Client: Which surface of the target does this antibody Fv cover? The target is a DsrE family protein from Levilactobacillus.

Target sequence: MKLGVILESKDPETVWNALRFGVAGLEAGHAVHLFLMGGGVELATAGNARYDVTGELTRFETAGGTVLACGTCLKNRHLPSSPDCPAGTMTDCVDLVVWADKTVTF

Starting design: VH: EVQLVQSGAEVKKPGESLKISCKGSGYISDSQLFGWVRQMPGKGLEWMGMIFLRDSLTRYSPSFQGQVTISADKSITTAYLQWSSLKASDTAMYYCARYPVGGSPRGGAPWGQGTLVTVSS VL: DIVMTQTPLSSPVTLGQPASISCRSSQSFQNKAEAELISWLQQRPGQPPRLLIYKLSNRLSGVPDRFSGSGAGTDFTLKISRVEAEDVGVYYCMQSLKGRPTFGGGTKVEIK

Predicted starting complex, target first:
Amino acid sequence: MKLGVILESKDPETVWNALRFGVAGLEAGHAVHLFLMGGGVELATAGNARYDVTGELTRFETAGGTVLACGTCLKNRHLPSSPDCPAGTMTDCVDLVVWADKTVTF
Amino acid sequence: EVQLVQSGAEVKKPGESLKISCKGSGYISDSQLFGWVRQMPGKGLEWMGMIFLRDSLTRYSPSFQGQVTISADKSITTAYLQWSSLKASDTAMYYCARYPVGGSPRGGAPWGQGTLVTVSS
Amino acid sequence: DIVMTQTPLSSPVTLGQPASISCRSSQSFQNKAEAELISWLQQRPGQPPRLLIYKLSNRLSGVPDRFSGSGAGTDFTLKISRVEAEDVGVYYCMQSLKGRPTFGGGTKVEIK
């Protein structure tokens, strides 16, 4: 099954659970693509000691998960694109939804 | 700066067991992973598997599943590669690495210096 | 497992001239997100491999800007715009779709 995950929040627990969901999906043999928009584009700085977002992101990526971030949302926050969260477009987000069998938003 | 230091070269006979190590130093977080790569003499690179230091979750290449054991000791930031019974075909250079298999190299992407394992009668 | 086929096997290049290394996958990498699962390694003679390019096109810190990665679908390329003596070595592509990495067979770059 192909799972699309959209993350709109920078809340540490929400970001952490979105990544945990993605890892569980990948380990169950599903393909998972993650698109970040809104607050979600701040993923790289969202974690803390209780919610190890960086660790879950590493596990997500090494299981074959992918991440794109809304370029406009990065620009609106004066954030650079980075290899952690490569810039994509809203067209890429639509392409994710068309590709997916199911989508989930966090 | 993250560095990976591997145990020294080994000369073994077929049927013997062996455990080689890879110790991380510098900036290391609990989310770190260690990968193992084989390079047979004069050949390319082969991914063997990886381990996550936090919880010892392991992933093996199908070619190496059941052939080796990957383990870790979080308290000393060390990963291990182990054979219960070596074969002559295990003669190779073995590298450990922290590499972004599909991801970003947070804290760098160091490789160990390699451990040469020679298995001969 | 996904097979990564590299060409050429050997690339002798005149110093200062470009080199191009091709990597073809046995399965298509669908869309931009999946193409980000491609990386490139360099192994200089007598040394361990090192990461050069990750997430398709991103140079690791300290990698000269003469190295660039690109590609889509089944076709991925590493280019060296002007080969220097220090670039001699073997280059490997690597894919990690489904969390199961495989390497290309390697391309030896050497000065002729």

Consultant: It covers a helix bearing Arg59, Glu61 and Thr62, the neighboring strand residues His33, Thr66 and Leu68, and a loop around Pro83. All structures and outcomes here are computed predictions, untested by experiment. Binder residues carry H: for heavy or L: for light, target residues have no prefix, and numbering is sequential along each chain.

Client: How does L:A33T/L:K98E fare?

Consultant: L:Ala33 in CDR-L1 rests against His33 and Thr66, while L:Lys98 in CDR-L3 grazes Ala63 and Gly64. Predicted affinity decreases sharply from the parent, meaning the best design so far. No reliable pose emerges, so contacts cannot explain the drop.

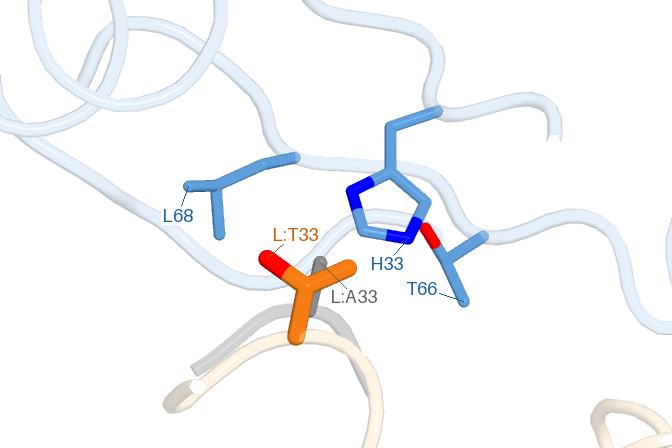
L:A33T is shown beside His33, Thr66 and Leu68, with the old side chain gray, the new one orange and target residues blue. These views use one predicted model apiece and draw its polar contacts as dashes; only those that persist from model to model count as bonds in the text.

Client: What about H:S31H/H:R59Y?

Consultant: H:Ser31 in CDR-H1 touches Gly55. H:Arg59 in CDR-H2 forms a salt bridge with Glu27, hydrogen-bonds to Thr62 and contacts Ala63. This candidate scores far below the parent and cannot be placed with confidence. Crowding near Gly55 or losing the arginine's polar contacts could be responsible.

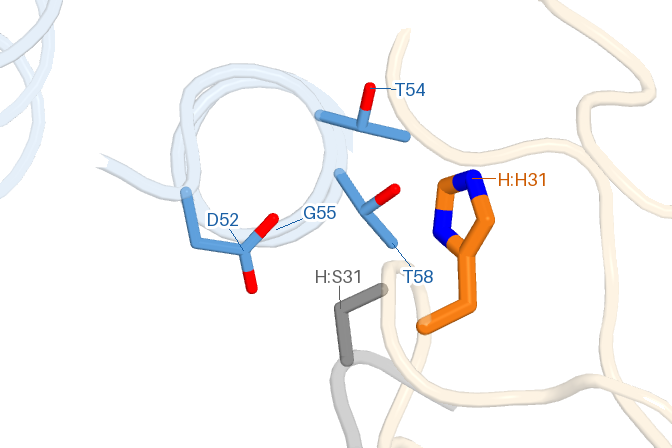
H:S31H is laid onto the parent's pose near Asp52, Gly55 and Thr58.

Client: And H:Y99N/L:A33S?

Consultant: H:Tyr99 in CDR-H3 has no lasting target contact, and L:Ala33 lies against His33 and Thr66. Predicted affinity increases, making this the parent. The asparagine also lacks steady contact, and the serine keeps alanine's partners. L:Glu34 gains a hydrogen bond to His33, but polar contacts elsewhere disappear, leaving no clear explanation.

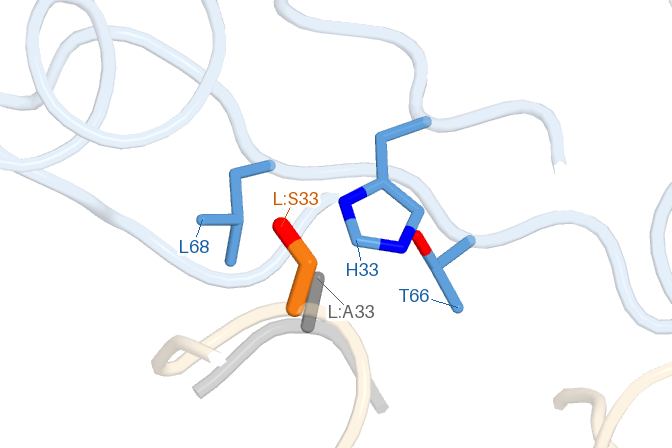
L:A33S appears with His33, Thr66 and Leu68.

Client: What happens with H:V101Y/L:S33R?

Consultant: H:Val101 in CDR-H3 sits on Thr62, and L:Ser33 on His33 and Thr66. The pair is inferior by the score. Tyrosine loses the Thr62 contact. Arginine additionally reaches Leu68 and the Leu34 backbone, but L:Lys32 lets go of Leu68 and Ala87, and L:Glu34 loses its hydrogen bond. The long side chain may displace its neighbors.

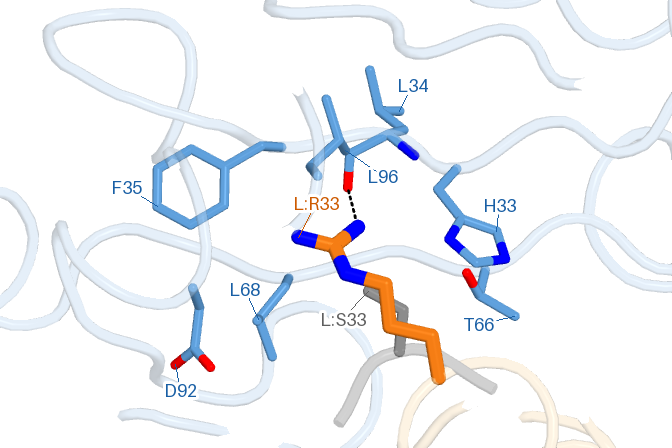
L:S33R is drawn among His33, Leu34, Thr66 and Leu68.

Client: How about H:L57I/H:G103L?

Consultant: H:Leu57 in CDR-H2 brushes Glu27 and Arg59, and H:Gly103 in CDR-H3 just reaches Glu61. The candidate scores below the parent. Isoleucine retains only a faint Arg59 contact, while the new leucine lies against Glu61. Covering that carboxylate with hydrocarbon, or losing glycine's flexibility, may be costly.

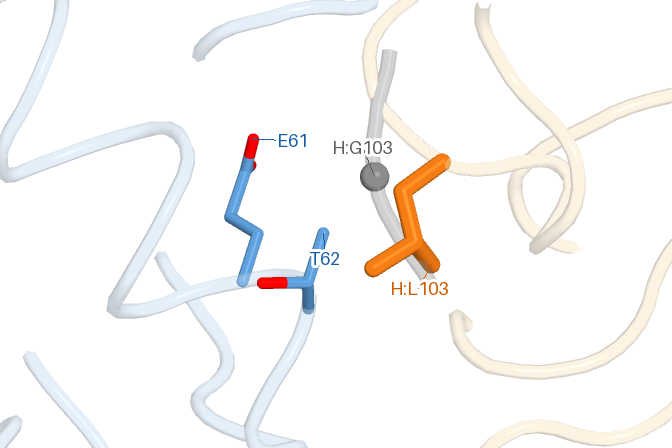
H:G103L is shown with Glu61 and Thr62.

Client: What does H:S31T/H:R106H/L:L37M do?

Consultant: H:Ser31 skims Asp52, Gly55 and Thr58. H:Arg106 in CDR-H3 touches Leu57 and forms salt bridges with Glu61 and Asp84, while L:Leu37 in CDR-L1 meets Thr66. Predicted affinity decreases greatly, and no dependable pose results. Histidine, shorter and mostly neutral, probably cannot bridge those acids, although the other edits may contribute.

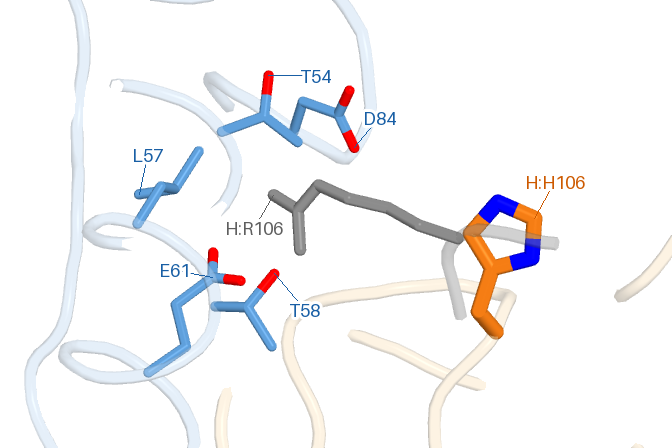
H:R106H is overlaid on the parent's pose beside Leu57, Glu61 and Asp84.

Client: And L:E36L/L:N58Y?

Consultant: L:Glu36 in CDR-L1 hardly reaches Pro86, and L:Asn58 in CDR-L2 rests on Pro83. This candidate is superior by the score and becomes the parent. Leucine settles against Leu68, while tyrosine covers Ser82 and Pro83. Both plausibly help, since leucines pair well and aromatic rings stack readily on proline.

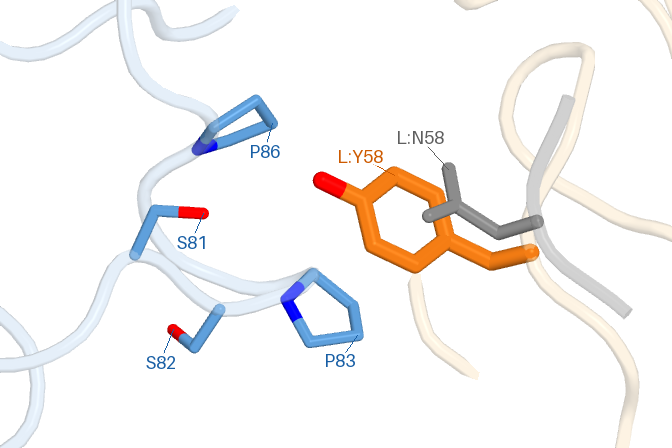
L:N58Y appears beside Ser82, Pro83 and Pro86.

Client: What about L:K98Q alone?

Consultant: L:Lys98 makes only glancing contact with Ala63 and Gly64. Predicted affinity increases, and the edit is carried forward. Glutamine hydrogen-bonds to the His30 backbone, while H:Phe52 gains contact with Thr62 and L:Lys32 with Asp92. The gain belongs to this edit, probably because the neutral amide finds a backbone partner that lysine missed.

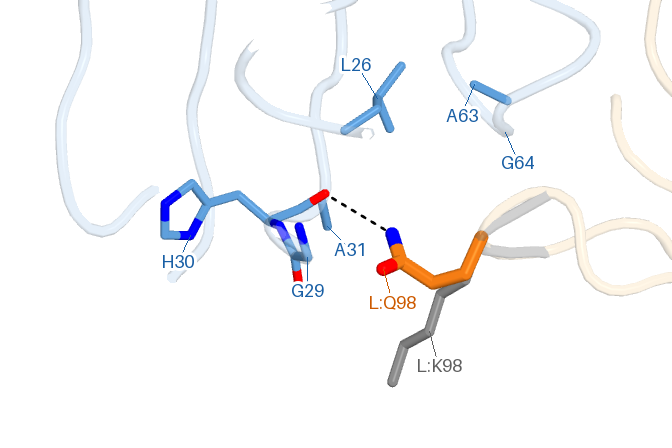
L:K98Q is drawn with His30, Ala63 and Gly64.

Client: How does L:E34D/L:Y58L compare?

Consultant: L:Glu34 in CDR-L1 leans on His33 and hydrogen-bonds to it, and L:Tyr58 spans Ser82, Pro83 and Pro86. The result scores below the parent. Aspartate keeps only the hydrogen bond, and leucine scarcely meets Pro83. Contacts shift elsewhere too, but reduced packing by the smaller side chains is a likely cause.

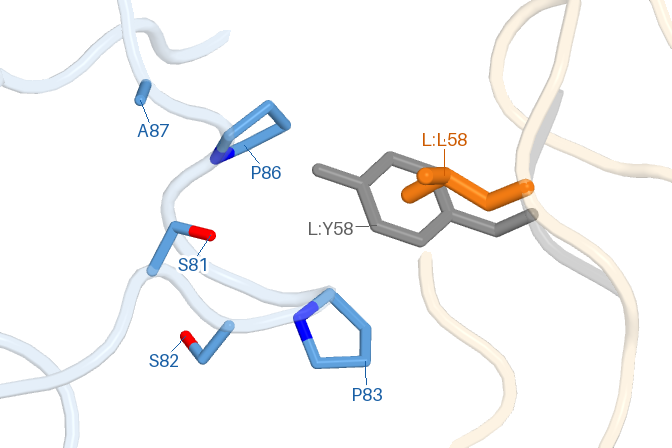
L:Y58L is shown near Ser82, Pro83 and Pro86.

Client: What of H:R54S/L:E34D/L:Q98G?

Consultant: H:Arg54 in CDR-H2 pairs with Glu56 but lies against the similarly charged Arg59. L:Glu34 engages His33, and L:Gln98 the His30 backbone. Here predicted affinity decreases. Serine hydrogen-bonds to Arg59, but aspartate again gives up packing on His33, and glycine loses the His30 bond. The light-chain losses may outweigh any relief of repulsion.

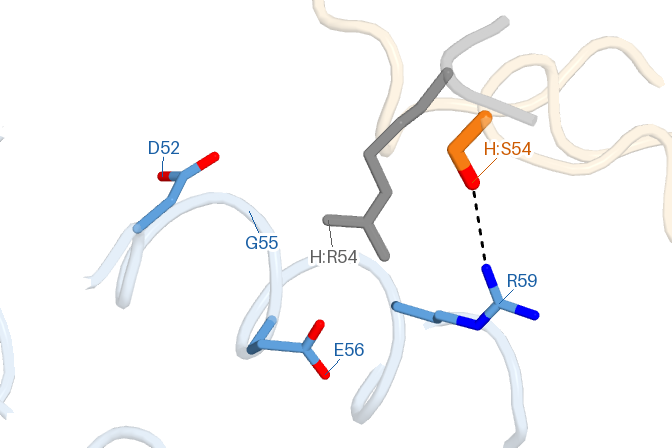
H:R54S appears with Glu56 and Arg59.

Client: And H:M50L/H:R54D/L:S33A?

Consultant: H:Met50 in CDR-H2 grazes Thr62, H:Arg54 sits by Glu56 and Arg59, and L:Ser33 touches His33. This candidate scores above the parent and replaces it. Leucine and alanine keep their predecessors' contacts, while aspartate forms a salt bridge with Arg59. Turning repulsion into attraction is a plausible reason, though the edit is not isolated. Elsewhere, H:Arg106 gains a salt bridge to Glu61, and H:Arg59 loses its own to Glu27.

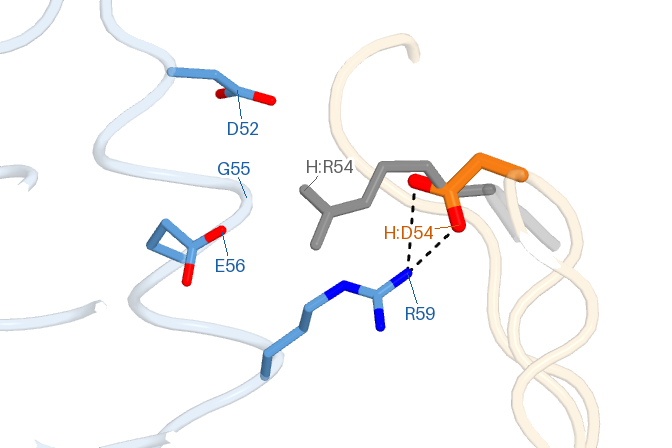
H:R54D is drawn beside Glu56 and Arg59.

Client: What does L:N31D do?

Consultant: L:Asn31 in CDR-L1 lightly touches His33, Asp95, Leu96 and Trp99. By the score, the edit is inferior. It places a negative charge near Asp95, and that repulsion probably outweighs the salt bridge L:Lys32 gains with Asp92.

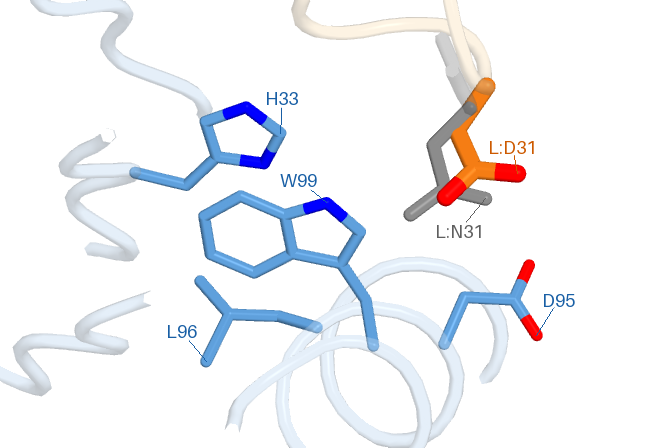
L:N31D is shown among His33, Asp95, Leu96 and Trp99.

Client: How about H:D30T/H:L33A/L:A33S?

Consultant: In CDR-H1, H:Asp30 has no persistent target contact and H:Leu33 presses on Thr62. L:Ala33 meets His33. Predicted affinity decreases. Threonine finds no steady partner and serine keeps His33, but H:Ala33 hardly reaches Thr62, making the lost leucine packing the likeliest cause.

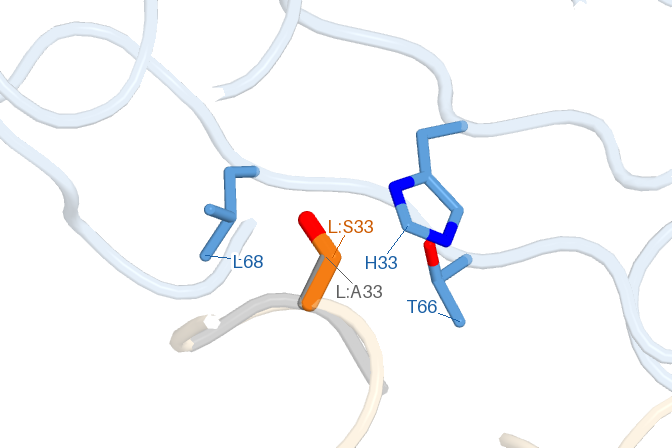
L:A33S appears near His33, Thr66 and Leu68.

Client: What happens with L:L37I/L:Y54D/L:Y58L?

Consultant: L:Leu37 lies on Gly64 and Thr66, the framework residue L:Tyr54 on Pro83, and L:Tyr58 on Ser82 and Pro83. The candidate scores far below the parent. Isoleucine only skims its partners, aspartate has no stable contact, and leucine touches Pro83 and Pro86. Removing both rings from Pro83 while loosening the fit at Thr66 probably accounts for the drop.

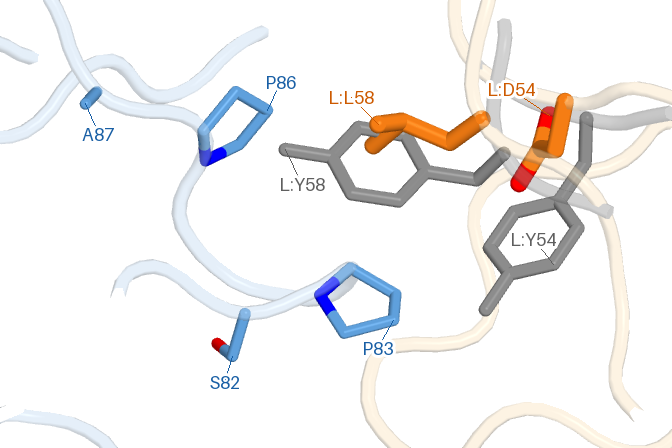
L:Y54D/L:Y58L is drawn with Ser82, Pro83 and Pro86.

Client: And L:Q30L/L:N31Y/L:L37S?

Consultant: L:Gln30 in CDR-L1 rests on Trp99, L:Asn31 brushes His33, Asp95, Leu96 and Trp99, and L:Leu37 covers Gly64 and Thr66. This combination is inferior by the score. Tyrosine fits more closely against asparagine's partners, but L:Leu30 and L:Ser37 lose steady contact, and L:Gln98 loses its His30 bond. The added packing apparently cannot compensate.

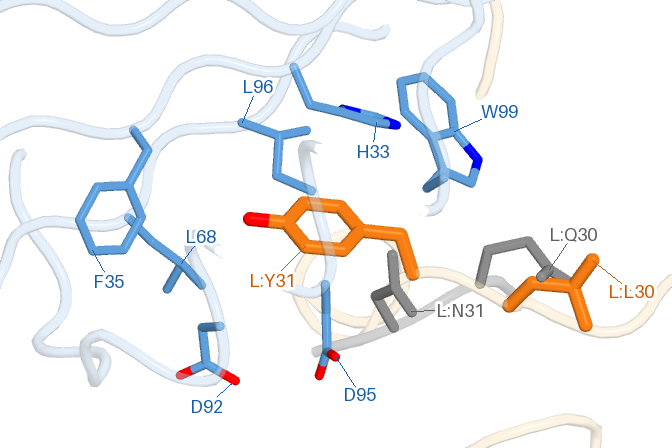
L:Q30L/L:N31Y is shown with His33, Asp95, Leu96 and Trp99.

Client: Which design is best overall?

Consultant: The one carrying H:M50L/H:R54D/H:Y99N/L:E36L/L:N58Y/L:K98Q, with L:Ala33 as at the start. It scores far above the starting design, and its interface is predicted with confidence.

Final design: VH: EVQLVQSGAEVKKPGESLKISCKGSGYISDSQLFGWVRQMPGKGLEWMGLIFLDDSLTRYSPSFQGQVTISADKSITTAYLQWSSLKASDTAMYYCARNPVGGSPRGGAPWGQGTLVTVSS VL: DIVMTQTPLSSPVTLGQPASISCRSSQSFQNKAEALLISWLQQRPGQPPRLLIYKLSYRLSGVPDRFSGSGAGTDFTLKISRVEAEDVGVYYCMQSLQGRPTFGGGTKVEIK

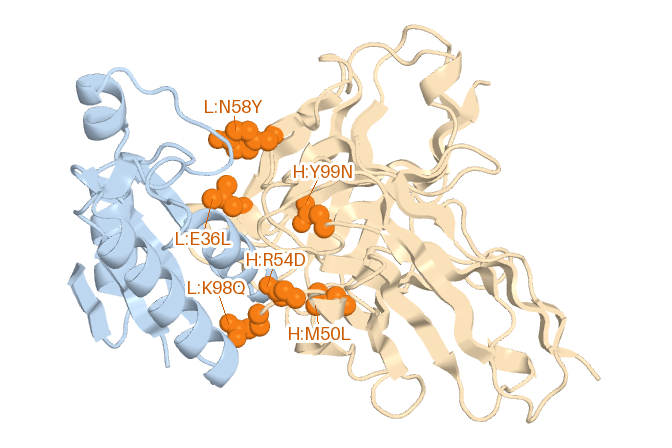
The final complex shows the target in pale blue and the binder in pale orange, with side chains that differ from the start as orange spheres.

Client: So what does this target want from a binder?

Consultant: Along the helix, the predictions favor complementary charges: H:Asp54 and H:Asp55 facing Arg59, H:Arg106 bridging Glu61 and Asp84, and L:Lys55 also pairing with Glu61. Thr62 suits nonpolar packing from H:Leu33, H:Phe52 and H:Val101.

Across the strands and loops, they favor leucines at L:36 and L:37 against Leu68 and Thr66, and aromatic rings at L:54 and L:58 around Pro83. His33 suits a small residue at L:33 beside L:Glu34. Glutamines serve at L:98, bonding to the His30 backbone, and at L:30, against Trp99.

They argue against an acid facing Asp95, a positive charge facing Arg59, bulk at L:33, H:101 or H:103, and trimming side chains that already pack. Only L:K98Q and L:N31D are compared as single edits, so the other preferences are inferences from combined edits and modelled contacts.